# Editing a nanobody against Putative VP5

The target was Putative VP5: MKYGIYAIFDAVSGVFTAPTIDLADSAAARNFRKMCADAGSMVNFAPADFAIYRIGDFDVETGAITPLSPVMCVLRGSDVKGDENV

The starting nanobody was: QVQLVESGGGLVQPGGSLRLSCAASGFGFIEPYLRFLGWFRQAPGQGLEAVAAIRVKNGRTYYADSVKGRFTISRDNSKNTLYLQMNSLRAEDTAVYYCAAIALSSSGSNGFETYWGQGTLVTVSS

Structure prediction before any mutation:
């Protein structure tokens, strides 16, 4: 069984955050969307500065980490803002 | 060891001004793991709201729409102090104001971790 390894890219700093594990891309995207929309989060001020990427897989049976090459953009913060579809 | 201490809250009339200060100890504002410094507020019966922020690396500032043009965030890195100048205060600005430092997290959810001050009460009332 494999989990996704996800990290948020901060375009201002030019680096990824510390990675987290999630069950699927859809779960990671949902959590990131909540962060972007949360008035109690500083990411809400500047969602366009951030995007969440899948950077690898984690095998819970073996402990193996397999990097993705290239890393895959799951959701851009710019696509979350305002629920606009334009 | 990380500590944020707010001061400057109090009672003020509508249209008045206050300046909040936040003194930091146990870390510096230039630490490479910091992403934002900012102010949050929580009004009675409401959730936490981000009010203003500084991106640590480039100094860019951000404001909630409700405070733009009235509030100014600033910092003095040599004094490890964050400020919020609040002008043209309104009754809806009444809240507990929290200083916060948002850092890259090695163990936190969503890749970020927030260090909080104790809060300072601002009351805007006639």
């Amino acid at each position: 069984m494999k989990y996704g390894i996800y990290a948020i890219f901060d375009a201002v700093s030019g680096v990824f955050t510390a990675p987290t594990i999630d069950l699927a891309d859809s779960a990671a995207a949902r959590n990131f969307r909540k962060m972007c929309a949360d008035a109690g989060s500083m990411v809400n001020f500047a969602p366009a500065d951030f995007a969440i990427y899948r950077i690898g897989d984690f095998d819970v049976e073996t402990g193996a980490i397999t990097p993705l090459s290239p890393v895959m953009c799951v959701l851009r913060g710019s696509d979350v803002k305002g629920d606009e579809n334009v | 060891q990380v500590q944020l201490v707010e001061s400057g809250g109090g009672l003020v009339q509508p249209g008045g001004s206050l300046r909040l200060s936040c003194a930091a100890s146990g870390f510096g504002f230039i630490e490479p793991y910091l992403r934002f410094l900012g102010w949050f507020r929580q009004a009675p019966g409401q959730g936490l709201e981000a009010v203003a922020a500084i991106r640590v690396k480039n100094g860019r500032t951000y404001y909630a729409d409700s405070v733009k043009g009235r509030f100014t965030i600033s910092r003095d890195n040599s004094k490890n102090t964050l400020y919020l100048q609040m002008n043209s205060l309104r009754a809806e600005d009444t809240a507990v104001y929290y200083c916060a430092a948002i850092a890259l997290s090695s163990s936190g959810s969503n890749g970020f971790e927030t260090y909080w001050g104790q809060g300072t009460l601002v009351t805007v009332s006639s």

Nothing here was measured in a lab: all structures and effects on binding are a model's predictions.

## The arginines near target D10

The first design made the nanobody edits R55Y and N110L (numbering runs sequentially along each chain). R55, in CDR2, had formed salt bridges with target D10 and D49 and leaned on target V12, while N110, in CDR3, had rested against target M35. Set against the starting nanobody, the variant's predicted affinity came out behind. It had no reliable bound structure, so the loss of arginine's charge pairing was only a possible cause.

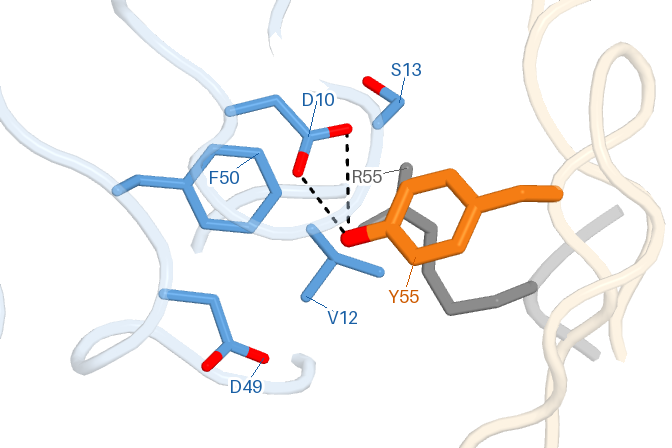
R55Y, with the old side chain in gray, the new one in orange and target residues including D10, V12 and D49 in blue. Throughout, dashed lines are the polar contacts of just the one model drawn; a bond that most other predictions lack is treated as absent in the text.

Next came R35L and G38P in CDR1. R35 had made a salt bridge with target D10, and G38 had grazed target M42. The pair was predicted to be binding-neutral and was not kept. L35 only brushed target D10 and S13, P38 had no lasting contact, and nanobody F40 lost its packing against target M42. This salt bridge seemed dispensable, unless the proline made up for it.

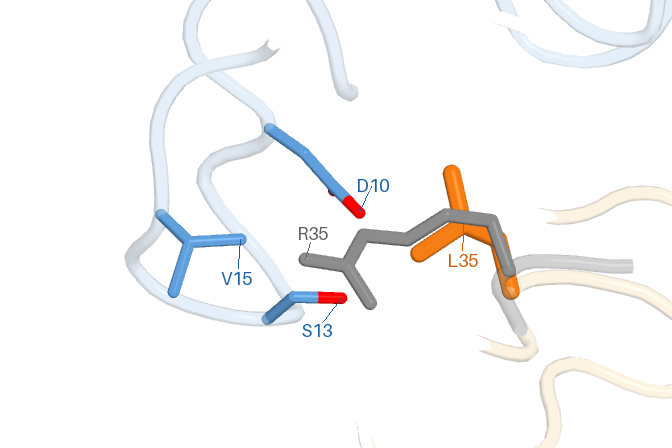
R35L beside target D10, S13 and V15.

## Around target S41, M42 and V43

I102E and N110G changed two CDR3 residues that had lain against target M42 and M35, respectively. With these edits, predicted binding improved, making this the best design so far. E102 packed against target S41 and hydrogen-bonded to both it and the backbone of target M42, while G110 skimmed target A18, P19 and T20. The new hydrogen bonds may have helped, as may glycine's flexibility, but the two effects could not be separated.

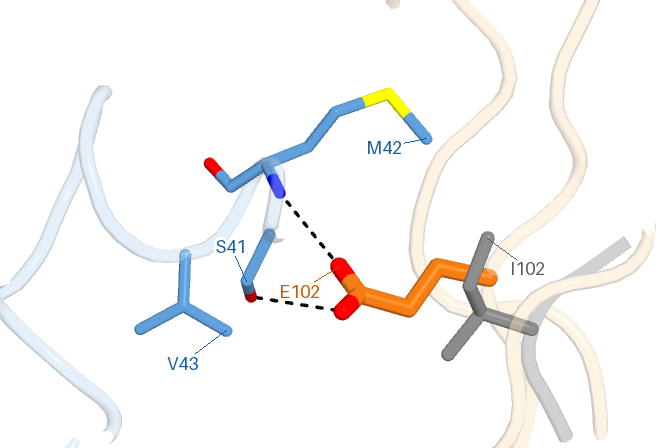
I102E beside target S41, M42 and V43.

On that background, F36Y added a hydroxyl to a CDR1 ring that had nestled among target M42, V43, A46 and F50. Under this edit, computed affinity went down. The model could not place the nanobody with confidence, but burying a polar group in such a greasy patch would plausibly carry a cost.

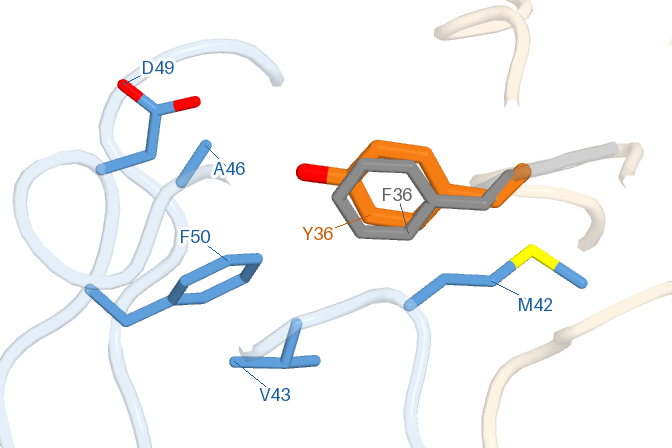
F36Y among target M42, V43, A46, D49 and F50.

## Loop contacts with target V12, T20 and M42

K57I replaced a CDR2 lysine that had leaned on target V12. The variant's predicted affinity came out even with the best design so far, and the lysine stayed. I57 touched both target V12 and S13, suggesting that this contact did not need a positive charge.

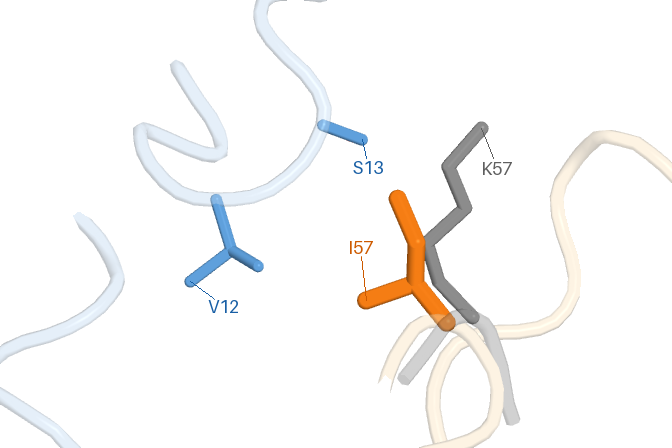
K57I beside target V12 and S13.

G110V put a side chain where glycine had lightly touched target A18, P19 and T20. The edit was binding-neutral in the model and was not carried forward. V110 settled against target I8 and T20, but the added packing brought no evident benefit.

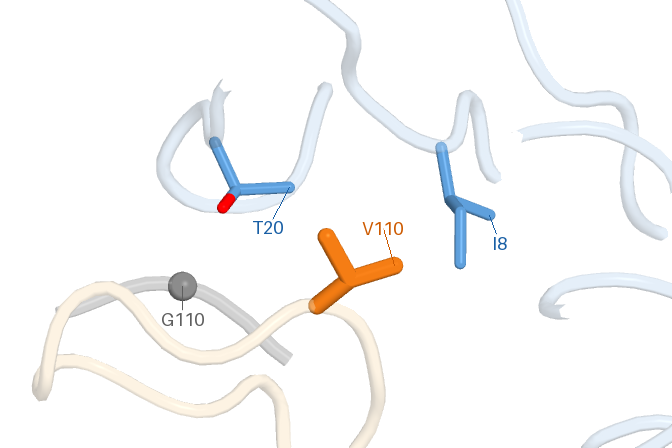
G110V near target I8 and T20, with the old nanobody laid onto the new pose.

Another design paired G38V with G110M, replacing the glycine that grazed target M42 and the one that skimmed target A18 to T20. With both edits, predicted binding weakened sharply. No dependable structure emerged to show why. Position 110 had just accepted valine, which cast some suspicion on G38V without clearing the methionine.

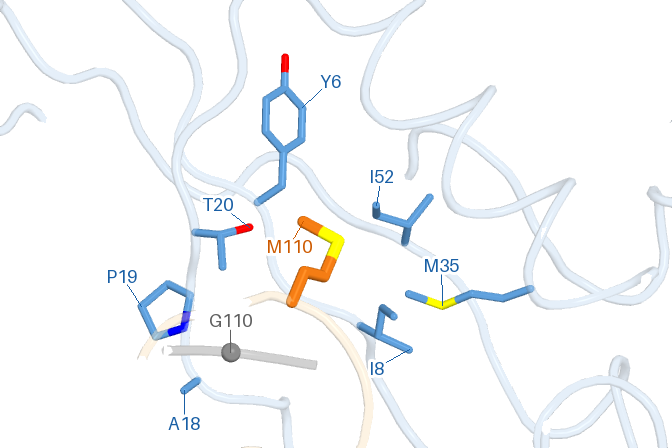
G110M with nearby target residues, including I8, T20, M35 and I52.

E102Y and G108Y brought two tyrosines into CDR3. E102 had hydrogen-bonded to target S41 and M42, and G108 had just reached target A18. Under these edits, expected affinity held steady, and neither was kept. Y102 retained a hydrogen bond to target S41 and lay against target S41, M42 and V43, while Y108 found no stable partner. Nanobody F40 and A53 lost contact with target S41 and M42, respectively, so gains and losses may have cancelled.

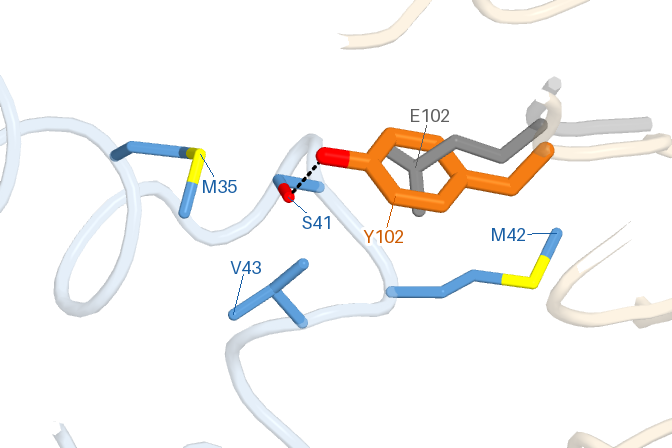
E102Y beside target M35, S41, M42 and V43.

## CDR1 and the target's hydrophobic patch

F36N was combined with T114L in CDR3. F36 had sat against target M42, V43, A46 and F50, whereas T114 had made no consistent contact. The variant's computed affinity fell behind that of the best design so far. Its placement was uncertain, though trading a large nonpolar ring for a small polar amide seemed the likelier cause.

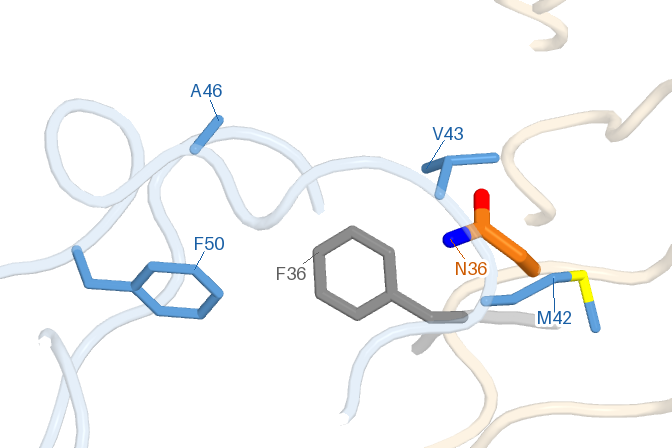
F36N among target M42, V43, A46 and F50.

F36I and G108I replaced that same ring and the glycine at the edge of target A18. Together they were a large predicted loss for binding, again with no trustworthy structure. If position 36 was responsible, being hydrophobic was not enough: branched isoleucine may not fill the space that a flat ring does.

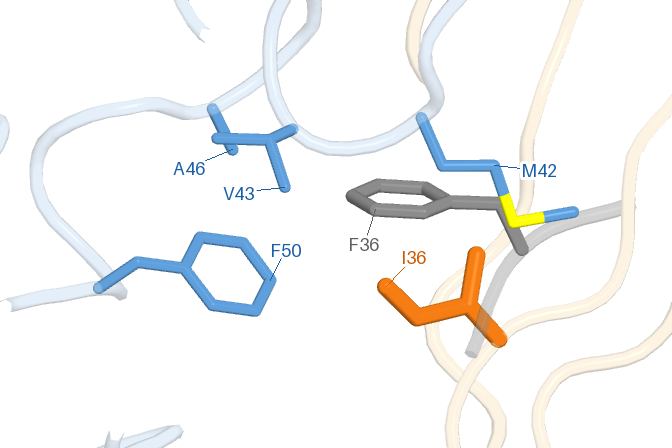
F36I among target M42, V43, A46 and F50.

G38M came with K57I, at positions that had brushed target M42 and leaned on target V12, respectively. With this pair, modelled binding weakened greatly, and the complex could not be reliably predicted. Since K57I alone had been neutral, G38M was the probable culprit. There may have been little room at position 38, although proline's compact ring had been tolerated in an earlier pair.

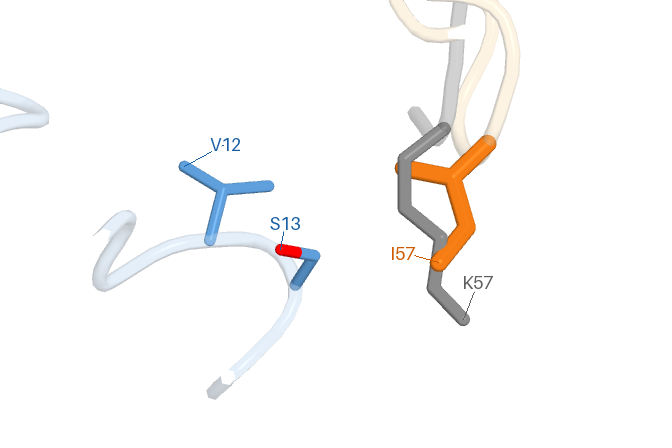
K57I, from the design that also carried G38M, beside target V12 and S13.

## CDR3 between target T17 and V43

E102F and L104D removed one acidic side chain from CDR3 and added another. E102 had hydrogen-bonded to target S41 and M42, and L104 had rested on target T17. Under these edits, predicted affinity went up, and this became the best design so far. F102 packed against target S41, M42 and V43, D104 barely reached target T17, and nanobody F40 lost its contact with target S41. Nonpolar packing may have replaced the hydrogen bonds, while aspartate may have suited a more exposed spot, but neither edit was tested alone.

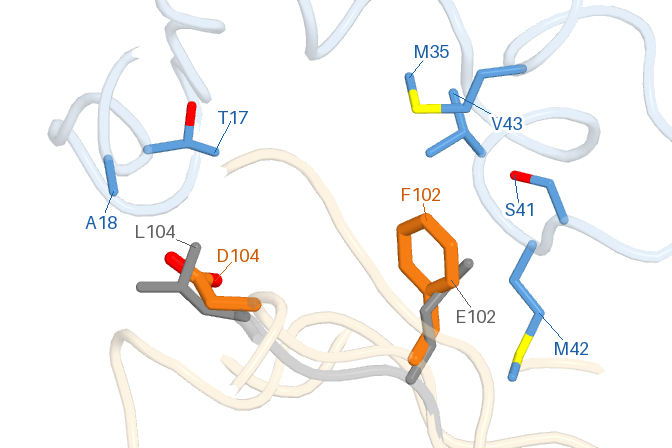
E102F and L104D with target residues including T17, S41, M42 and V43.

K57Y and D104P followed, changing the lysine on target V12 and the aspartate that grazed target T17. In the prediction, the variant's affinity came out behind the best design so far. Y57 lay against target V12 and S13, and P104 against target T17, so the contacts did not explain the drop. Proline might have constrained the loop unfavorably.

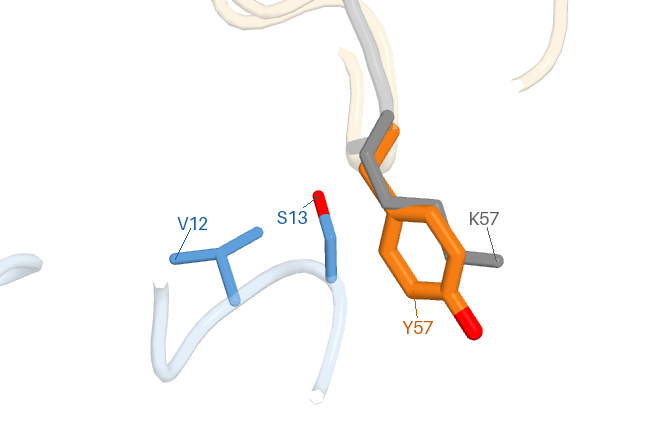
K57Y beside target V12 and S13.

F102L shrank the side chain that had pressed against target S41, M42 and V43. The edit was a predicted gain for binding and joined the best design so far. L102 touched the same residues only lightly, so added contact was not the explanation. Perhaps leucine fitted this surface with less strain than the ring.

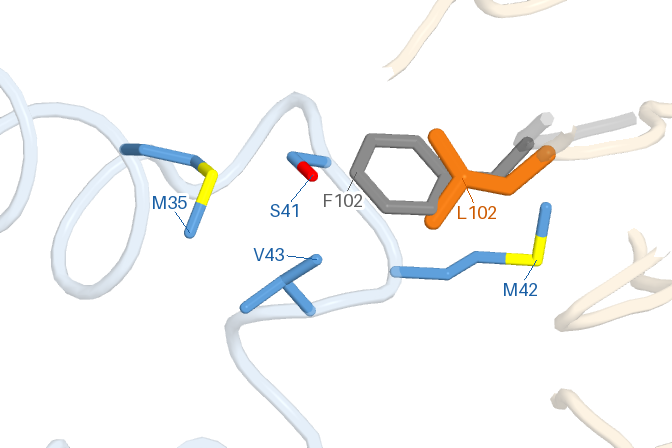
F102L beside target M35, S41, M42 and V43.

## The acidic patch and the surface around target F50

R35E reversed the charge of a residue that had packed against target D10 and formed a salt bridge with it. With this edit, predicted binding weakened. E35 sat close to the like-charged target D10, and nanobody K57 shifted from target V12 to S13. Because uncharged leucine had been tolerated here in an earlier pair, repulsion was a likelier reason than the missing salt bridge.

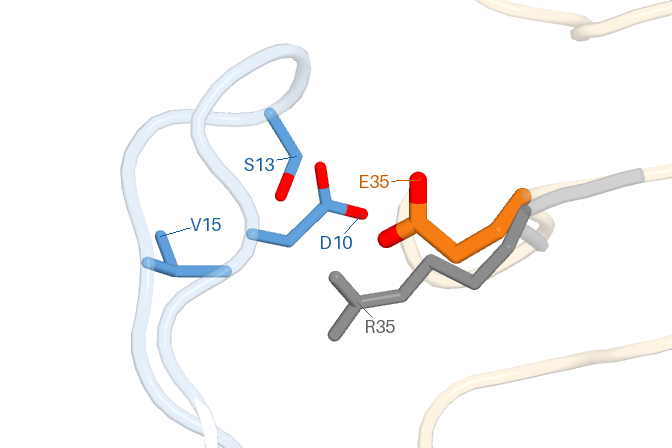
R35E beside target D10, S13 and V15.

A53L in CDR2 was paired with F112M in CDR3. A53 had fitted against target M42 and F45, and F112 had spanned target I8, T17, M35, V43 and F50. Under these edits, computed affinity fell steeply. L53 kept alanine's partners, but M112 held only target T17 and M35, and nanobody F36 lost target V43. Nanobody L102 gained packing on target M42, and G110 a backbone hydrogen bond to target T17. Losing the ring's broad reach may have outweighed those gains, though crowding by L53 could also have contributed.

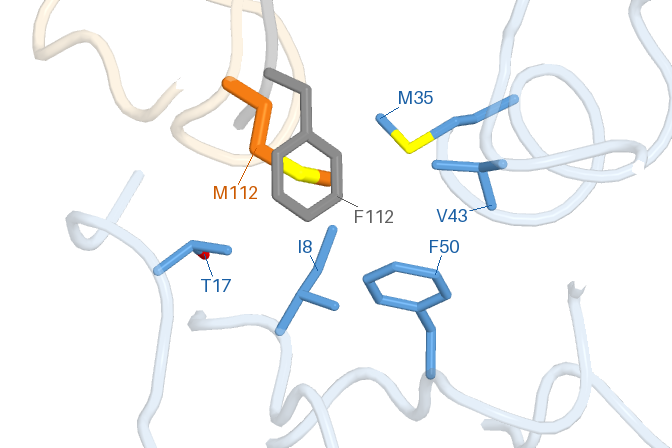
F112M among target I8, T17, M35, V43 and F50.

R55N and G108F came next. R55 had formed salt bridges with target D10 and D49, leaned on target V12 and hydrogen-bonded to target S13, while G108 had no regular partner. The variant's predicted affinity came out far behind the best design so far. N55 only grazed target V12 and D49, and F108 brushed target T20. Nanobody K57 slid from target V12 to S13, and nanobody F36 lost target V43. The likeliest cause was that short, neutral asparagine could not bridge the two acids.

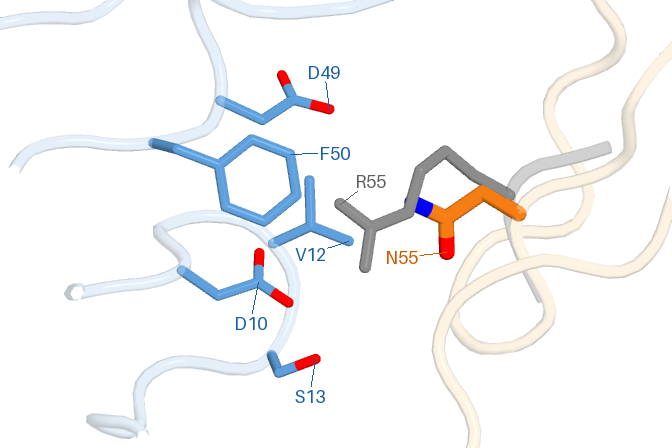
R55N with target D10, V12, S13, D49 and F50.

## CDR3 beside target T20

G108S and G110Y replaced two glycines, the first without a stable contact and the second skimming target A18, P19 and T20. The pair was binding-neutral in the model and was not kept. S108 brushed target T20. Y110 made a backbone hydrogen bond with target T20, hydrogen-bonded to target D22 and packed against target T20, N31 and I52. The cost of ordering the loop and displacing water may have offset these new contacts.

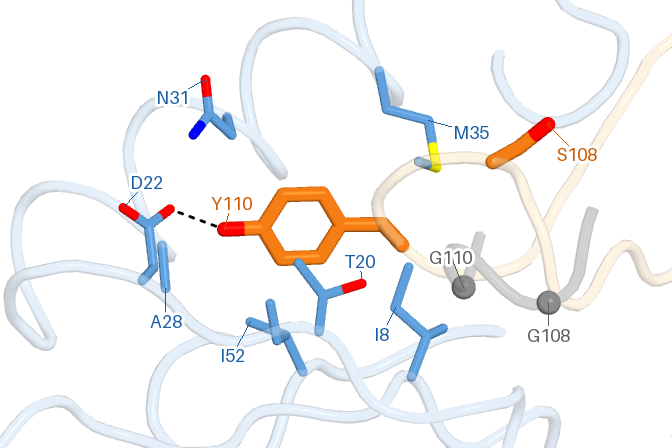
G110Y and G108S with target residues including T20, D22, N31 and I52.

## The whole interface

The best design overall differed from the start by I102L, L104D and N110G. It was predicted to bind far better than the starting nanobody, with a confidently modelled interface.

Its sequence was: QVQLVESGGGLVQPGGSLRLSCAASGFGFIEPYLRFLGWFRQAPGQGLEAVAAIRVKNGRTYYADSVKGRFTISRDNSKNTLYLQMNSLRAEDTAVYYCAALADSSSGSGGFETYWGQGTLVTVSS

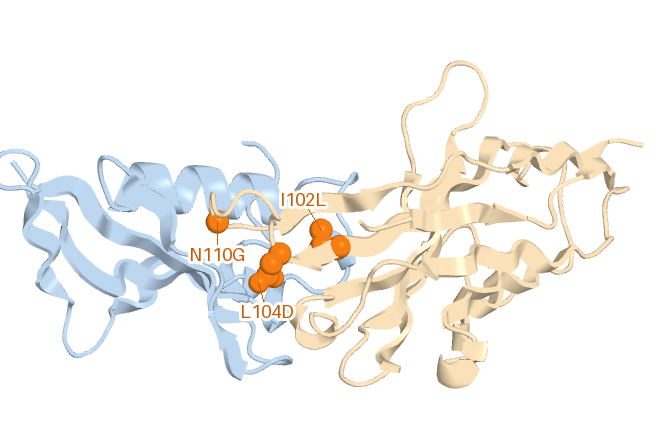
The final complex, with the target in pale blue, the nanobody in pale orange and the side chains that differ from the start as orange spheres.

Against this target, the predictions favored a nonpolar core with charge pairing beside it. Nanobody F36 covered target M42, V43 and F50, while nanobody F112 reached target I8, T17, M35, V43 and F50. Phenylalanine was preferred at both, although only position 36 had an edit tested alone. Nanobody F40, A50, A53 and Y62 completed the packing around target M42 and F45.

At the acidic patch, the predictions favored a long, positive side chain at nanobody position 55, where arginine bridged target D10 and D49. Both paired designs that removed it did worse. Nanobody R35 also paired with target D10 but appeared more forgiving, provided it did not turn acidic. Nanobody K57 and N58 rested on target V12, and isoleucine served about as well at 57.

In CDR3, the favored combination was leucine at 102, aspartate at 104 and glycine at 110, and extra contacts from larger residues at 110 bought no predicted gain. The predictions argued against replacing either core phenylalanine, removing R55, putting a negative charge next to target D10, or introducing methionine or probably valine at nanobody position 38.